User: The target is a YqcC-like domain-containing protein from Pseudomonadota.

Target sequence: MSSSQNVRLLLQQLQQELQAKNMWSALPPDDEAMNSTAPFCCDLMAFESWLQWLFIPRMQAIIDARATLPNSCAIQPMAEMAFREYSINTDSLVTLLGKLDNAINALDYDV

Starting binder: MSAEEIRRRLEERLRVLAAFLKFMSDLMQEPGLSDEEFEELIDKVADFAVRNGLTEREAQRRFVREFRERARRQ

A model of the two together, with the target as the first chain:
């Protein structure tokens, strides 16, 4: 399995996990939040909304275009910080984001 | 807990945020900061936050604002 196909599979699993935890929404963030660089840090968007509406679609578009993915992914520590106060168990999400970090960062070594 | 330890913990939190912002800049193909510039900003914001008793969230919010200003000037 190519490294980009592994990333694609992990993104699908991320969507499935967010849906299973009721963290997937049909209602998108507003334009101010969508145009922000770090919207969840400024209370514009929840971290899971950033995953759903910005991260997943942007990563899928890059993979579909066969463009180069960023090689400095460090989303797992941010997820740990963002989910700290959540009442639901997010351990599986944090673990999955760690797998994504590893898979994305490994792409440079496969070239 | 000493002020030095409070500052060290805050710097670690700001490094996590800096790594995320670096990734975001690359992902969105937008201006960002170098590693050296991020370390300078972490030091500045951590110092300000300890001196002024900012919460972690207030420090993070200030860090993002300063990041945007510095990145825009490039």
């Amino acid at each position: 399995m190519s490294s980009s196909q592994n990333v694609r599979l992990l993104l699908q699993q991320l969507q499935q996990e967010l849906q299973a935890k009721n963290m997937w929404s049909a209602l998108p963030p507003d334009d101010e939040a969508m145009n922000s660089t770090a919207p969840f840090c400024c209370d514009l968007m929840a971290f899971e909304s950033w995953l759903q509406w910005l991260f997943i679609p942007r990563m899928q578009a890059i993979i579909d275009a066969r463009a180069t993915l960023p090689n400095s992914c460090a989303i797992q520590p941010m997820a740990e910080m963002a989910f700290r106060e959540y009442s639901i168990n997010t351990d599986s999400l944090v673990t999955l984001l760690g797998k994504l970090d590893n898979a994305i960062n490994a792409l440079d070594y496969d070239v | 807990m000493s002020a030095e330890e409070i500052r060290r913990r805050l710097e670690e939190r700001l490094r996590v945020l800096a790594a995320f912002l670096k990734f975001m800049s690359d992902l969105m193909q937008e201006p960002g900061l170098s590693d050296e510039e991020f370390e300078e900003l972490i030091d500045k914001v951590a110092d300000f936050a300890v001196r002024n008793g900012l919460t972690e969230r207030e420090a993070q919010r200030r860090f993002v604002r300063e990041f945007r200003e510095r990145a825009r000037r490039q």

Model: All structures and effects on binding here are computed predictions, not measurements.

User: What happens with binder Val16 to Leu, in helix 1?

Model: The predicted effect is negative. Valine nestles against the target's Pro77, Met78 and Met81, while leucine keeps only Pro77, perhaps because it is too long for this spot. Binder Arg57 also loses its salt bridge to target Asp43.

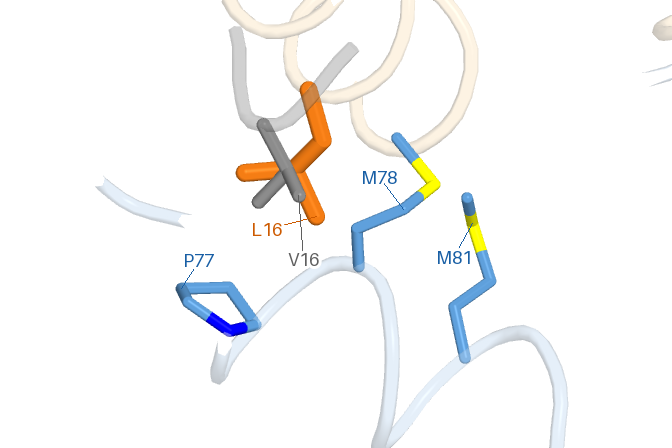
Val16 to Leu beside target Pro77, Met78 and Met81, with the old side chain gray, the new one orange and target residues blue. The close-ups each come from a single predicted structure, whose polar contacts are dashed; some don't hold up in repeat predictions, and the text doesn't count them.

User: And binder Leu27 to Met in helix 1, with Arg61 to Ala in helix 3?

Model: The modelled interaction is essentially unchanged. Methionine keeps leucine's contacts with target Arg58 and Pro70 and adds Trp50, Phe55 and Met59, while alanine gives up a salt bridge to target Asp43. The swaps may offset each other, or both may matter little.

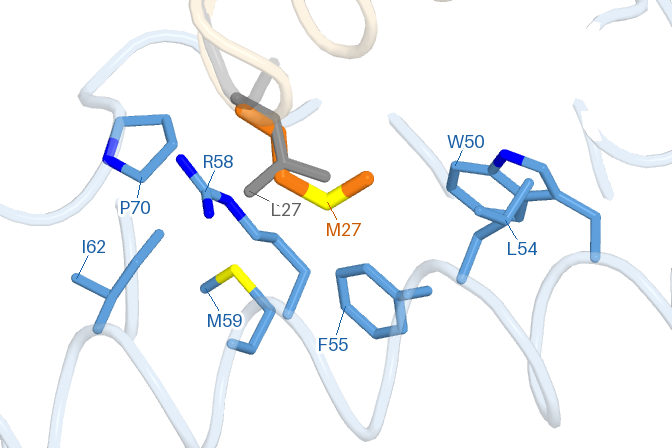
Leu27 to Met among target Trp50, Phe55, Arg58, Met59 and Pro70.

User: What about Phe20 to Leu, in the binder's first helix?

Model: The modelled interaction gets weaker. The ring lies against target Phe40, Trp50 and Met78, and leucine trades Trp50 for Ile75. The binder shifts and loses its salt bridges to target Asp43, suggesting that the ring helps seat it.

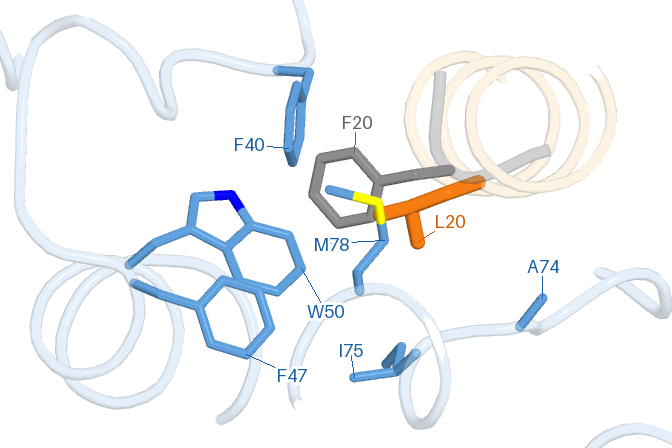
Phe20 to Leu near target Phe40, Trp50, Ile75 and Met78.

User: Suppose binder Glu4 to Ala comes with Asp26 to Glu, both in helix 1.

Model: The predicted effect is positive, and this variant becomes the baseline. Position 4 has no lasting target contact either way, and glutamate, like aspartate, touches target Pro70 and hydrogen-bonds to Ser72. Both new residues favor helices, which might help, but the contacts neither explain the gain nor single out a swap.

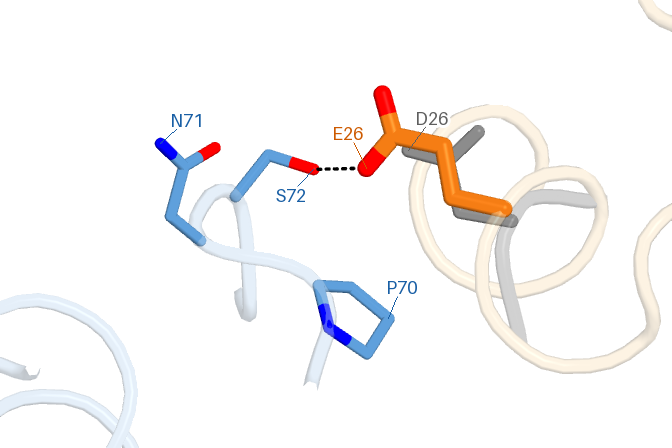
Asp26 to Glu beside target Pro70, Asn71 and Ser72.

User: How does binder Arg61 to Tyr fare?

Model: It weakens the modelled interaction. The salt bridge to target Asp43 gives way to glancing contact with Cys42 and Asp43. The earlier alanine variant held level without that bridge, so the bulky ring may be part of the problem.

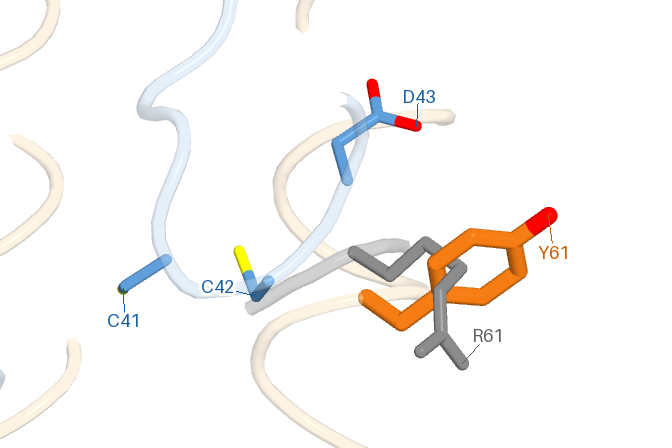
Arg61 to Tyr by target Cys41, Cys42 and Asp43.

User: And Met24 to Leu, in binder helix 1?

Model: Here the predicted effect is negative. Both side chains rest on target Trp50, so the contacts give no clear reason. Branched leucine may fit less comfortably than flexible methionine.

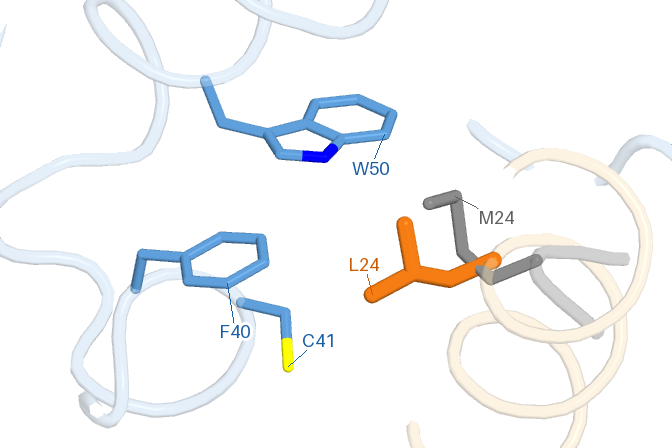
Met24 to Leu near target Phe40, Cys41 and Trp50.

User: What does binder Leu27 to Tyr do?

Model: The modelled interaction weakens. Tyrosine still touches target Arg58, Met59 and Ile62, but trades Pro70 for Leu69 and loses the backbone hydrogen bond to Arg58. Binder Phe23 also leaves target Phe55, as though the larger ring disturbs nearby packing.

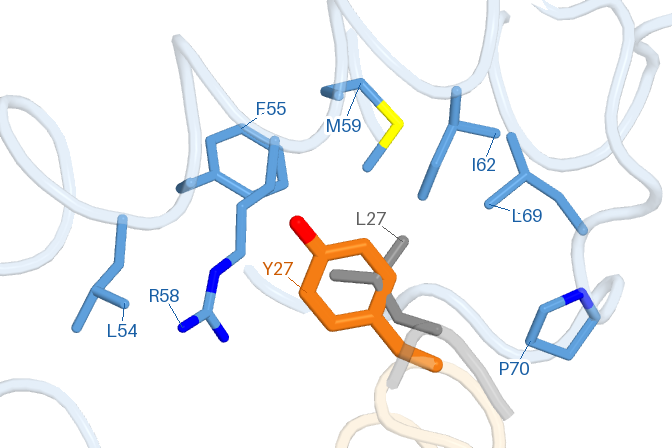
Leu27 to Tyr among target Arg58, Met59, Ile62, Leu69 and Pro70.

User: What about its neighbor in helix 1, Met28 to Arg?

Model: The predicted effect is strongly negative. Methionine lies against target Arg58, whereas arginine only grazes Thr37 and Ala38. Repulsion from Arg58's positive charge plausibly turns the new side chain away.

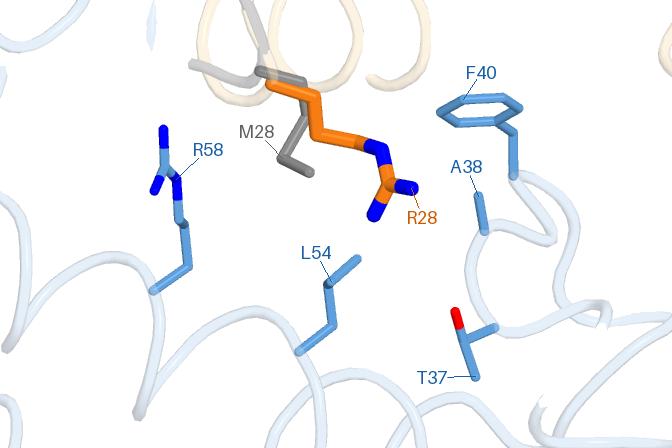
Met28 to Arg near target Thr37, Ala38 and Arg58.

User: How about binder Phe20 to Met?

Model: This gives a weaker modelled interaction. Methionine keeps target Trp50, Ile75 and Met78 and adds Ala74, but lets go of Ala38 and Phe40. Binder Glu26 loses its hydrogen bond to target Ser72 too. A flexible chain seems a poor substitute for the flat ring.

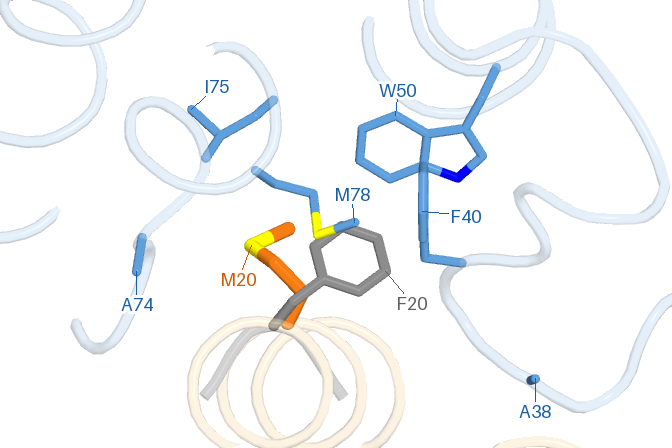
Phe20 to Met among target Ala38, Phe40, Trp50, Ile75 and Met78.

User: And binder Leu27 to Glu, together with Val64 to His in helix 3?

Model: The modelled interaction gets far weaker, and the binder has no reliable placement. In the baseline, leucine touches target Arg58, Met59, Ile62 and Pro70, and valine touches Thr37, Ala38 and Cys42. Both swaps put polar groups into largely nonpolar packing, so either could be responsible.

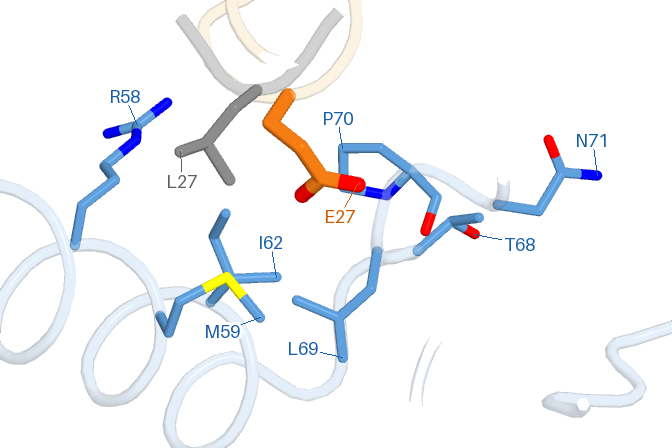
Leu27 to Glu, with the variant laid onto the baseline's pose, near target Arg58, Met59, Ile62 and Pro70.

User: What follows from Arg68 to Glu, in binder helix 3?

Model: The modelled interaction gets stronger, making this the baseline. Arginine leans on target Thr37, whereas glutamate hydrogen-bonds to Ser36 and the Thr37 backbone. That may draw this loop closer, since binder Leu21 and Met24 now reach target Thr37, and binder Val64 reaches target Cys41.

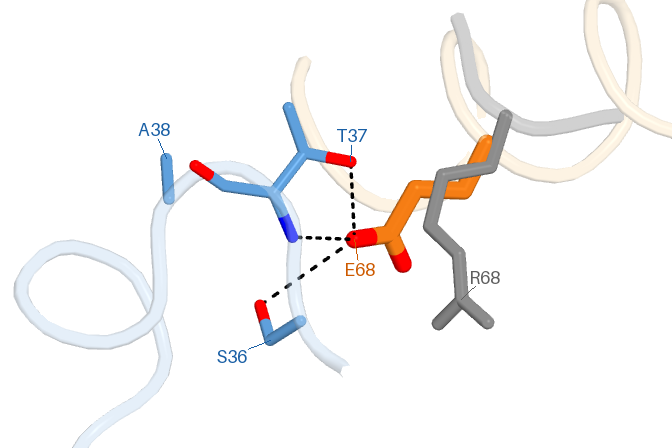
Arg68 to Glu beside target Ser36, Thr37 and Ala38.

User: What if binder Phe20 to Leu is paired with Val64 to Arg?

Model: The predicted effect is severely negative, leaving no dependable binding position. Leucine alone was already unfavorable in place of the ring, and arginine brings bulk and charge to valine's spot against target Ala38, Cys41 and Cys42. It probably adds to the damage, though it is not tried alone.

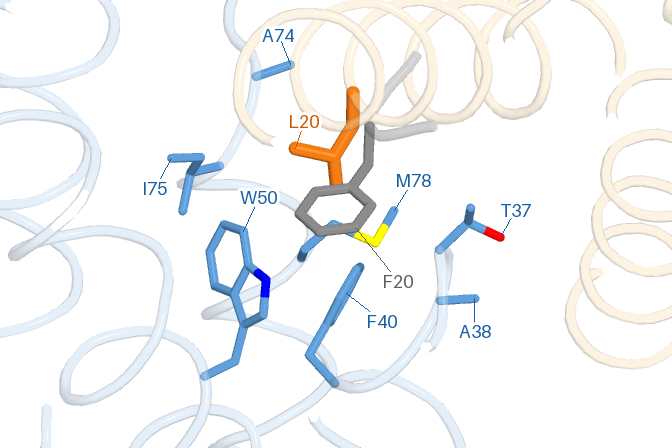
Phe20 to Leu near target Ala38, Phe40, Trp50, Ile75 and Met78.

User: And binder Arg61 to His?

Model: The predicted effect is neutral, so the baseline stays. Histidine keeps arginine's contact with target Cys42 but not the salt bridge to Asp43, which suggests that this bridge is dispensable.

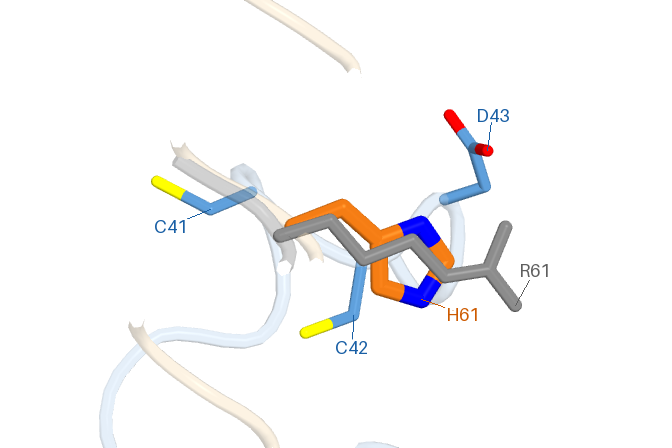
Arg61 to His by target Cys41, Cys42 and Asp43.

User: How does binder Phe20 to Lys turn out?

Model: The modelled interaction becomes much weaker. Lysine keeps only target Trp50 from the ring's partners and moves toward Cys42 and Phe47. The binder shifts, forming salt bridges to target Arg84 and Glu85 but pulling its Val16 off target Pro77 and Met78. The hydrophobic pocket apparently resists a charge.

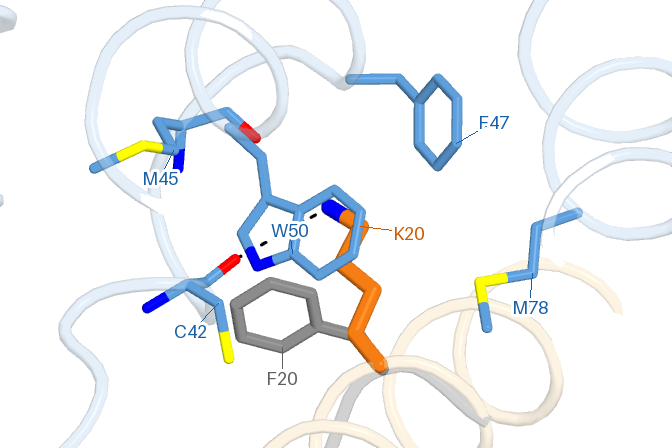
Phe20 to Lys, with the old binder laid onto the new pose, near target Cys42, Phe47 and Trp50.

User: What about binder Met24 to Ala?

Model: Its predicted effect is positive, and it is carried into the baseline. Alanine only brushes target Thr37 and Trp50, where methionine sat firmly. Binder Leu27 gains target Phe55 and binder Met28 gains target Leu54, though some other contacts go. Given leucine's result here, a small residue may let the helix settle better.

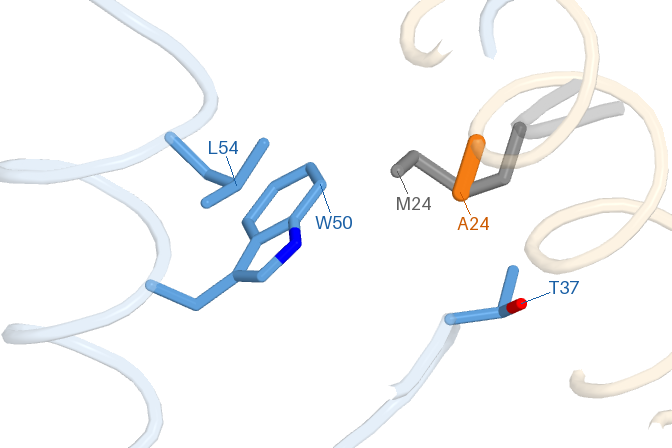
Met24 to Ala near target Thr37, Trp50 and Leu54.

User: And binder Phe20 to Tyr?

Model: The effect is predicted to be negative. Tyrosine hydrogen-bonds to target Trp50 and keeps Met78, but loses Ala38 and Phe40. Binder helix 3 also loses contacts with target Cys42 and a hydrogen bond to Ser36. Accommodating the hydroxyl seems to cost more than it returns.

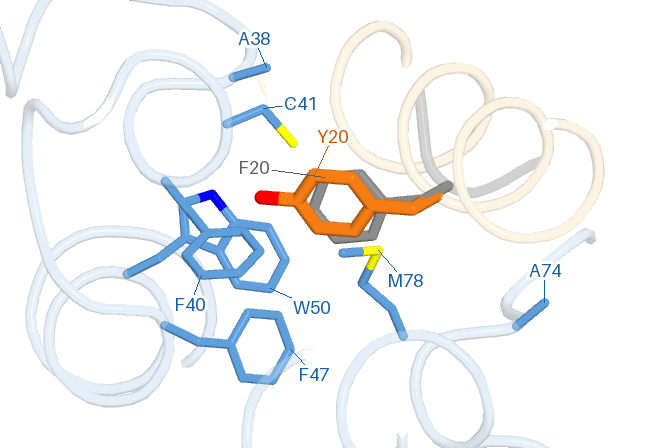
Phe20 to Tyr among target Ala38, Phe40, Trp50 and Met78.

User: What about binder Leu21 to Ala in helix 1, with Arg57 to Met in helix 3?

Model: Together they weaken the modelled interaction. Alanine retains little of leucine's contact with target Thr37, and methionine exchanges the salt bridge to target Asp43 for contact with Cys41. Either loss could account for it.

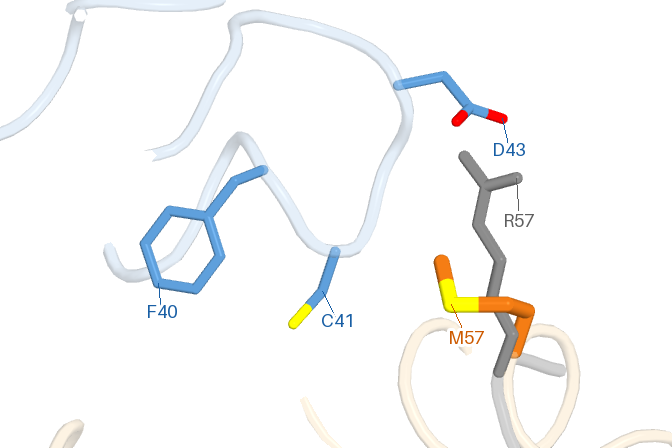
Arg57 to Met by target Phe40, Cys41 and Asp43.

User: Which design is best overall?

Model: The one carrying Glu4 to Ala, Asp26 to Glu, Arg68 to Glu and Met24 to Ala. Its modelled interaction is far stronger than the starting binder's, and its interface is predicted with confidence.

Final binder: MSAAEIRRRLEERLRVLAAFLKFASELMQEPGLSDEEFEELIDKVADFAVRNGLTEREAQRRFVREFEERARRQ

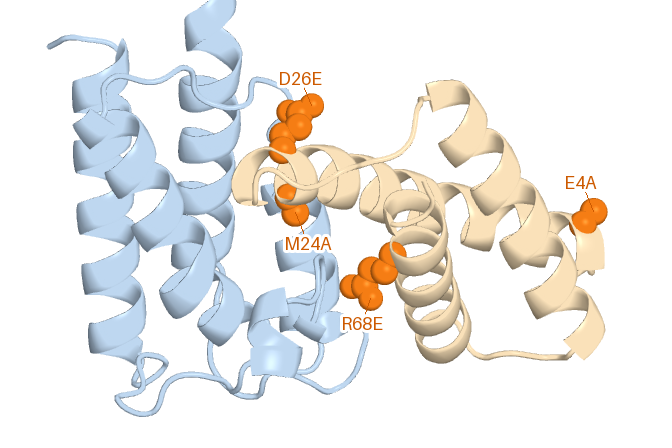
The final complex, with the target pale blue, the binder pale orange and side chains that differ from the start as orange spheres.

User: What does this target want from a binder?

Model: The predictions favor a closely fitted hydrophobic face on helix 1. Binder Phe20 anchors it against target Phe40, Trp50 and Met78, outdoing every replacement tried. Compact Val16 suits target Pro77, Met78 and Met81, while Phe23, never swapped, covers target Phe55, Pro70 and Ile75. Binder position 24 does best with small alanine, and 27 and 28 with uncharged leucine and methionine near target Arg58.

On helix 3, they favor Glu68 hydrogen-bonding to the target's Ser36 and Thr37 loop. Keeping binder Val64 and Arg57 looks prudent, though they change only in paired swaps, while position 61 accepts histidine as well as arginine.

They disfavor charge at binder positions 20 and 28, leucine at 16 and 24, and tyrosine at 20, 27 and 61.